# Reshaping a nanobody's interface with a phage head-tail adaptor

The surface covered by this nanobody combined an exposed loop, a short stretch of helix and several neighboring strands, with greasy side chains lying close to charged ones. It belonged to a putative phage head-tail adaptor from Sphingobium, of which the sequence below may be one domain. All outcomes and structures described here came from a model's predictions, and none was measured.

Target: MAFQPLRAGDLRTRIRIEVEGRVSNGQGGWTTAWSPVAVIWAKKVPLRGDEITRDSIQRAVSVTRFVIRHRSDVTAKHRIVEVKQVGEAYEVIGGPWNIRRIDDPYGRRDRLELDCEWQAGLG

Starting nanobody: QVQLQESGGGLVQAGGSLRLSCAGSGRTSSILLMAWFRQAPGKEREFVSSIYWDEGDKVYRDSVKGRFTIARDNAANAVYLQMNSLKPEDTAVYYCAALDSSSFKFYWGQGTQVTVSS

The two are predicted to dock like this:
Amino acid sequence: MAFQPLRAGDLRTRIRIEVEGRVSNGQGGWTTAWSPVAVIWAKKVPLRGDEITRDSIQRAVSVTRFVIRHRSDVTAKHRIVEVKQVGEAYEVIGGPWNIRRIDDPYGRRDRLELDCEWQAGLG
Amino acid sequence: QVQLQESGGGLVQAGGSLRLSCAGSGRTSSILLMAWFRQAPGKEREFVSSIYWDEGDKVYRDSVKGRFTIARDNAANAVYLQMNSLKPEDTAVYYCAALDSSSFKFYWGQGTQVTVSS
Repeated sequence: MAFQPLRAGDLRTRIRIEVEGRVSNGQGGWTTAWSPVAVIWAKKVPLRGDEITRDSIQRAVSVTRFVIRHRSDVTAKHRIVEVKQVGEAYEVIGGPWNIRRIDDPYGRRDRLELDCEWQAGLG
Repeated sequence: QVQLQESGGGLVQAGGSLRLSCAGSGRTSSILLMAWFRQAPGKEREFVSSIYWDEGDKVYRDSVKGRFTIARDNAANAVYLQMNSLKPEDTAVYYCAALDSSSFKFYWGQGTQVTVSS
């Protein structure tokens, strides 16, 4: 597959990028809290499987690619949830996914490819 | 393109052990993870174990947890599967696979036969 520009019409999945923080639990300890970094549009890309194993690989490995416009503030410490807008708020409809790999293919600063792993048990 | 070659299969009695090896060559710089799958006659190919190439995180199917151990050697572009306490149900052709992040596609080896006799 040759290089193709990332077109606006390809970005059909709304995602929230979140960062982990620690908040007091009021009892001398800490709990994890996830805070929004951004709500943006992404292309959600399933694993490519050519023949006999695509569906079983997708279920077993639980890896999804999100493609977004280039930005410098996304790291592997972030996670992704899929959201939909309801009124002026966002509701989570998918995820969470941990970011395992971030790549700027060809180094052109036009996109980021985020290879993400679904995590059992929304936190 | 990543090329993968498995070795180490064979015939073993129940309760025994085998160690599978998978050597990778070609374009290996964008591997996200490597994995073992297996396929028994008349059944779908099923996931066994995976290891993330950079972080080393491991995943196992439930039926092999505690018996199988996956390991990697990044310098050798190789992955291993130590299989202990083998059962007749583990009989299958075992396939090495690599998920290449550049193509977002799995590449497969040719497979190695493991036969566990009772």

Residues are numbered sequentially along each chain, without an antibody numbering scheme. Each trial made one or more swaps in the template, the best nanobody up to that point.

## The hydrophobic center

Trial 1 combined L99K+S103T and scored far below the template. In the binder's CDR3, L99 had rested on target L47 and V63, while S103 only grazed target R48. The variant could not be placed reliably, so its contacts were unknown. Forcing a charged lysine against greasy side chains was a plausible cause, though the threonine may have contributed.

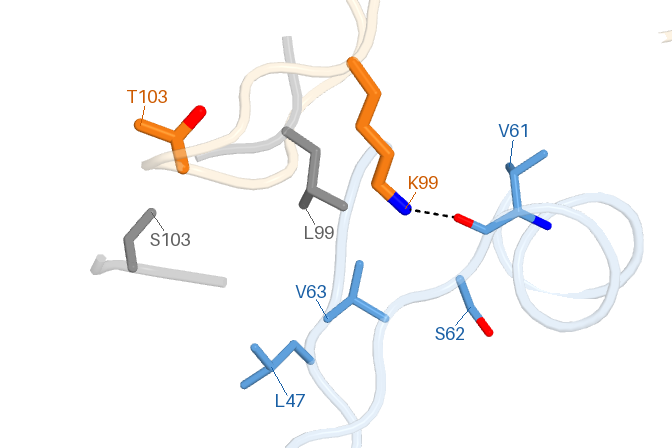
L99K+S103T near target L47, V61, S62 and V63, with old side chains in gray, new ones in orange and target residues in blue. Only one of the repeated predictions is pictured each time, with dashes for its possible hydrogen bonds; the discussion ignores those that don't recur across predictions.

In trial 2, L32G+F104L was strongly disfavored by the calculation. Binder L32, in CDR1, had leaned on target R101. The F104 ring in CDR3 had nestled among target V45, P46, L47, V63, T64, R65 and D115, with a backbone hydrogen bond to R48. No dependable pose emerged. Glycine removed a side chain and leucine offered less surface than a ring, so lost packing at either site could have been responsible.

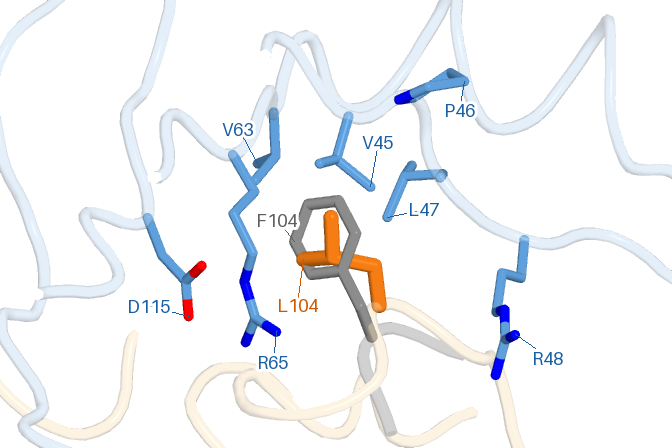
F104L laid onto the earlier design's pose, among target V45, P46, L47, R48, V63, R65 and D115.

## Alongside the target's R48 loop

K105Y, the only swap in trial 3, scored above the template. The CDR3 lysine had lain against target R48 and formed a salt bridge with D50. Tyrosine gave up that bridge but covered both R48 and G49. Binder F106 gained a backbone hydrogen bond to R48 while leaving target I57, and binder S101 gained a hydrogen bond to target D115. A neutral side chain may have suited the neighboring arginine better than another positive charge. Y105 entered the template.

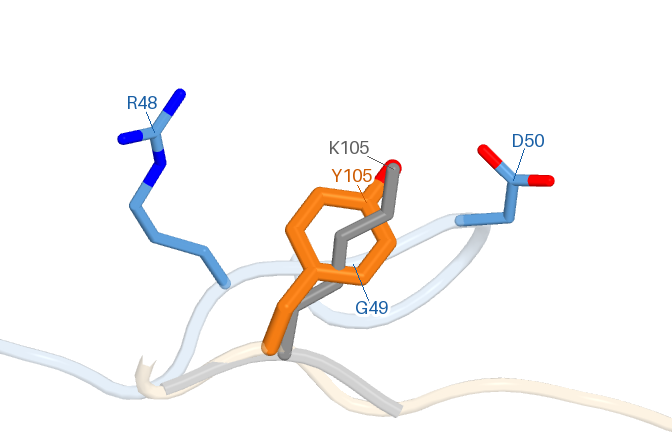
K105Y beside target R48, G49 and D50.

Trial 4, E55Y+Y105E, fell below the template. In CDR2, tyrosine could rest on target R100 but could not replace the salt bridge made by E55. Glutamate at 105 still lay on target R48 and G49, yet the hydrogen bonds just gained by binder S101 and F106 disappeared. Extra packing by binder L32 and F106 did not compensate, and the cost could not be assigned to either swap.

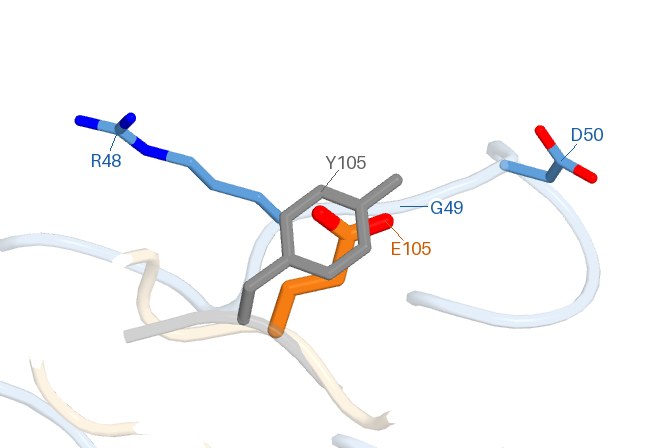
Y105E beside target R48, G49 and D50.

## CDR2 and the strands around target R100

The calculation favored Y52W+D57E in trial 5. Binder Y52 had packed against target R100 and E117 and hydrogen-bonded to E117. Tryptophan kept these contacts and spread onto target V63 and D115. The longer glutamate at 57 retained the salt bridge to R100 and also lay against that side chain. Binder L32 settled onto target R101 and D115, while binder S30 and S101 lost some contacts. Broader coverage of the strands probably helped, although neither swap was tested alone. Both were carried forward.

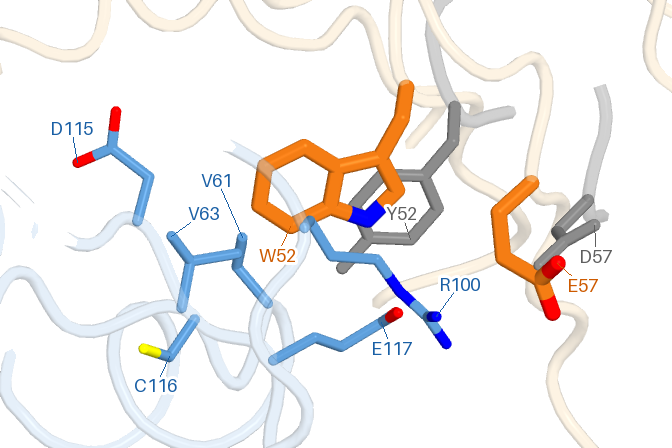
Y52W+D57E with target V61, V63, R100, D115, C116 and E117.

With W52L+F106D, trial 6 scored far below the template. Leucine lacked both the breadth of the tryptophan and its ability to hydrogen-bond to target E117. Aspartate put a charge where the F106 ring in CDR3 had met the nonpolar target V61. Either change could have been damaging, and the prediction gave no trustworthy pose to distinguish them.

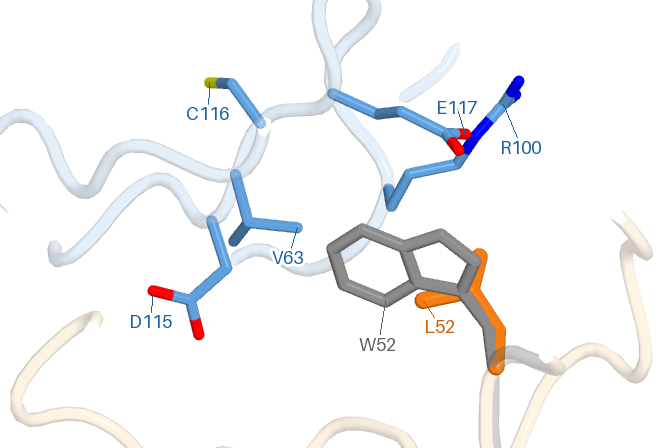
W52L laid onto the earlier design's pose, near target V63, R100, D115, C116 and E117.

## The middle of CDR3

Trial 7 introduced F104Y+Y105Q, which the calculation favored. Y104 kept the ring against target V45, P46, L47 and R65, along with the backbone bond to R48. It no longer packed on V63 or T64, but added a hydrogen bond to the backbone of R65. Q105 still covered target R48 and G49, bonding to the backbone of G49 where tyrosine had bonded to that of D50.

The pair scored higher even though binder W52 lost its hydrogen bond, binder F37 and L99 lost some packing, and binder E57 came close to the like-charged target E117. An aromatic ring with an added polar anchor was a reasonable explanation, but glutamine may have shared the credit. Both swaps joined the template.

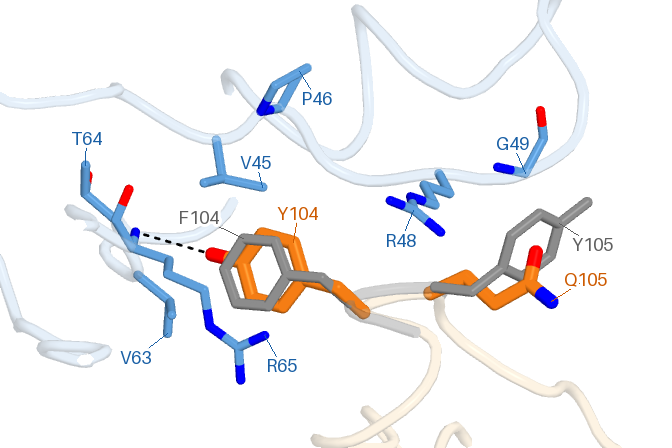
F104Y+Y105Q with target V45, P46, R48, G49, V63, T64 and R65.

S102R scored about level with the template in trial 8 and was not kept. The serine had made no lasting contact, and arginine merely brushed target M1. Binder F37 regained target V61 without a clear benefit. Position 102 appeared to lie outside the working interface.

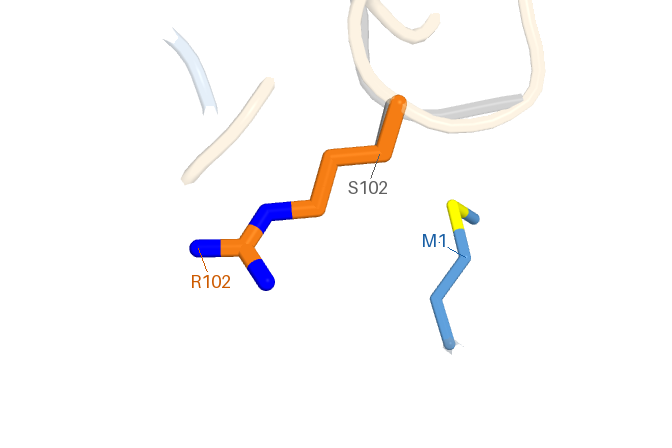
S102R near target M1.

In trial 9, V59K+Y104Q scored far below the template. In CDR2, V59 had only skimmed target S62 and E117, whereas lysine hydrogen-bonded to the backbone of A60. Q104 kept the backbone bond to target R48 and some packing on R65, but lost V45, P46, L47 and the hydrogen bond to R65. Binder Q105 also came away from target G49. Removing the ring from its hydrophobic surroundings seemed the likelier cause, though it was not isolated.

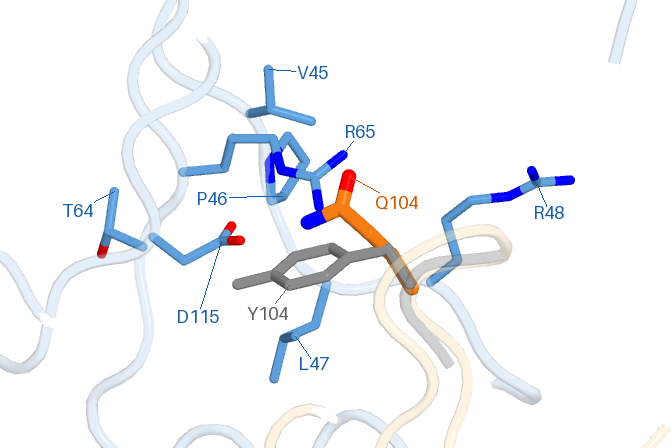
Y104Q among target V45, P46, L47, R48, T64, R65 and D115.

The calculation strongly disfavored S103W+Y104D in trial 10. Where serine had hardly touched the target, W103 took over much of the aromatic site, packing on target V45, L47, V63, T64, R65 and D115. D104 kept the backbone bond to R48 and added a salt bridge with it. However, the pose shifted: binder E55 lost its bridge to target R100, and binder L32 left target D115. Filling the site from the neighboring position apparently came at the expense of the wider fit.

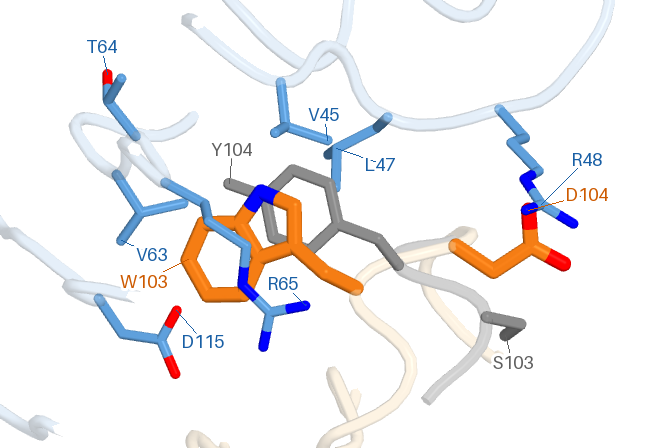
S103W+Y104D with target V45, L47, R48, V63, T64, R65 and D115.

## CDR1 and the charged flanks

Trial 11, L32F+S103D, scored below the template. F32 met the same target residues as leucine, R101 and D115, so its extra bulk reached no new partner. D103 only grazed target R48, as serine had, and formed no salt bridge. Binder Q105 lost its hydrogen bond to target G49, the one visible sign of a poorer fit.

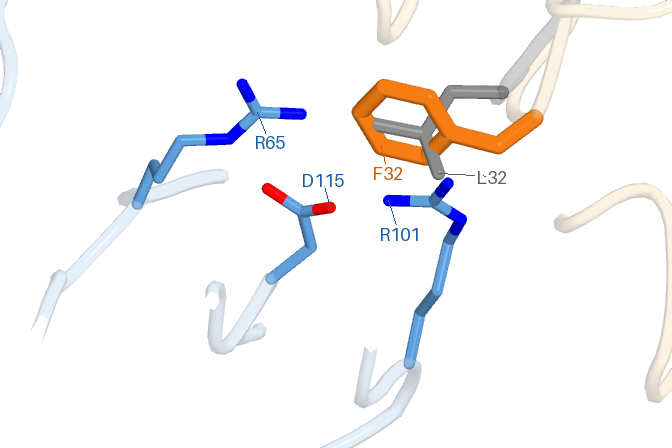
L32F near target R65, R101 and D115.

E55Y+Q105E was disfavored in trial 12. Y55 kept the packing on target R100 but lost the salt bridge, and E105 stayed on target R48 and G49 without the hydrogen bond to G49. Glutamine's amide can donate a hydrogen bond to a backbone carbonyl, which a charged glutamate cannot. Since Y55 and E105 had also appeared together in trial 4, their separate effects remained unknown.

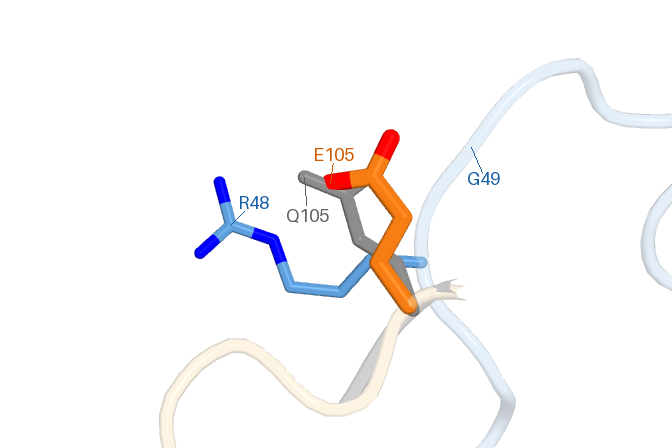
Q105E beside target R48 and G49.

In trial 13, S29D left the score essentially unchanged. Neither side chain at this CDR1 position held a contact with the target. Binder F37 returned to target V61 and binder W52 bonded to target E117 again, but the template was retained.

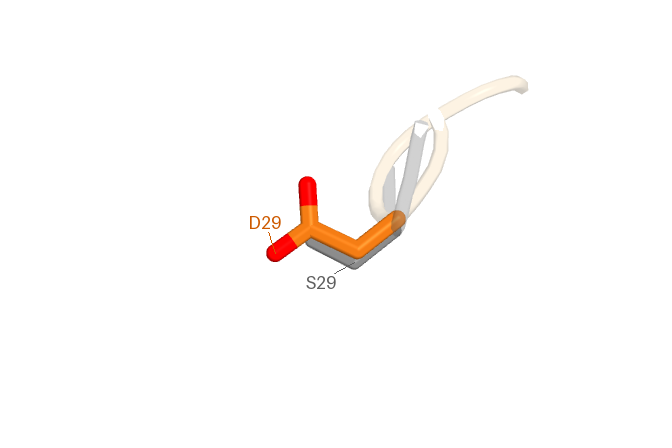
S29D, with no target residue close enough to be drawn.

Pairing S29D+S102R in trial 14 gave another near tie. Neither position engaged the target steadily before or after, and only the contact between binder F37 and target V61 was gained. Two swaps that were neutral apart stayed neutral together, and neither was adopted.

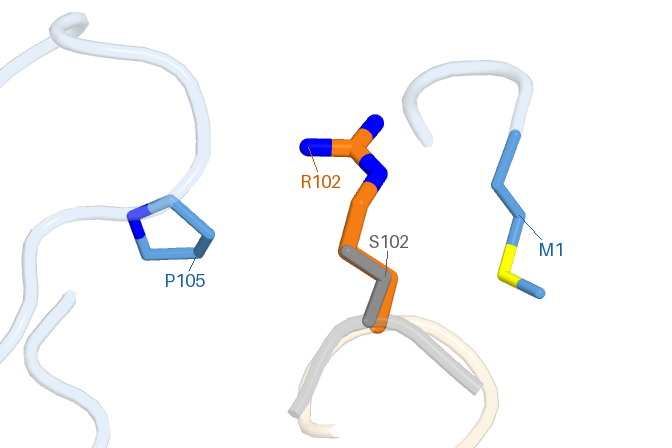
S102R with target M1 and P105.

Trial 15 made the single swap L32I, and the calculation disfavored it. Isoleucine still packed on target R101 and D115. Binder S101 gained hydrogen bonds to target R65 and R101, while binder Q105 lost both its packing and its bond to target G49. Branching closer to the backbone may have nudged the nanobody's seating, but the local contacts did not explain the drop.

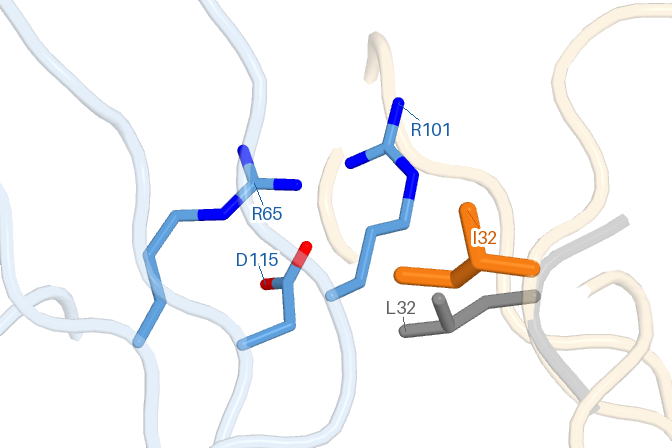
L32I near target R65, R101 and D115.

L33R+S101F scored far below the template in trial 16. In CDR1, L33 had rested on target V63, and in CDR3, S101 had made a backbone hydrogen bond to target R65. The variant had no reliable placement. Arginine may have brought charge into a greasy contact, phenylalanine may have crowded a space suited to serine, or both.

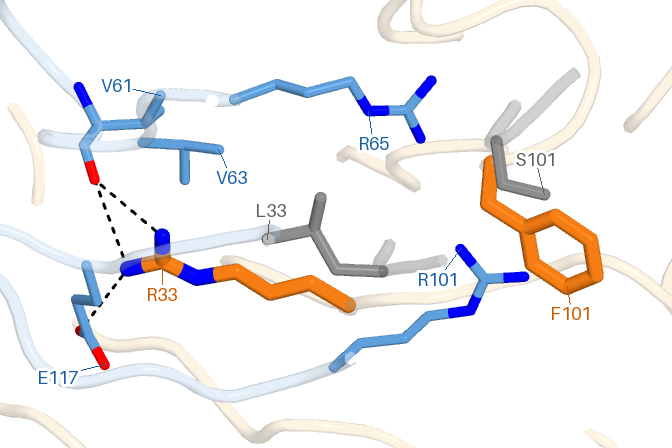
L33R+S101F near target V61, V63, R65, R101 and E117.

## What the target wants from a binder

The best design was the template from trial 7, which differed from the start by Y52W+D57E+F104Y+K105Q. It scored far above the starting nanobody, with moderate confidence in its predicted interface.

Final nanobody: QVQLQESGGGLVQAGGSLRLSCAGSGRTSSILLMAWFRQAPGKEREFVSSIWWDEGEKVYRDSVKGRFTIARDNAANAVYLQMNSLKPEDTAVYYCAALDSSSYQFYWGQGTQVTVSS

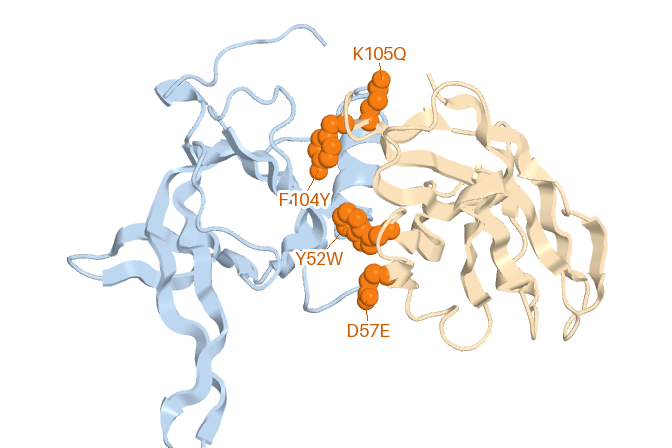
The whole final complex, with the target in pale blue, the binder in pale orange and side chains that differ from the start as orange spheres.

The predictions favored an aromatic ring at binder position 104, set against target V45, P46, L47 and R65, with tyrosine adding a bond to the R65 backbone. Beside it they favored a neutral residue at 105, able to lie along target R48 and G49 and hydrogen-bond to that loop. In CDR2, the preferred combination was a broad aromatic at 52, spanning target V63, R100 and D115 to E117, with acidic residues at 55 and 57 paired with R100.

Nonpolar binder residues completed the modelled interface: L33 on target V63, F106 on L47, I57 and V61, and framework F37, F47 and W108 on the helix bearing I57 and A60. Leucine was the preferred residue of those tried at 32, and the small serines at 101 and 103 were never bettered. Positions 29 and 102 tolerated the charges tried there without gain.

The calculations argued against designs that removed the rings at 52 or 104, put charges at 33, 99 or 106, or traded away the salt bridge at 55. Those warnings all rested on paired swaps, so they were firmer for the combinations than for any single residue.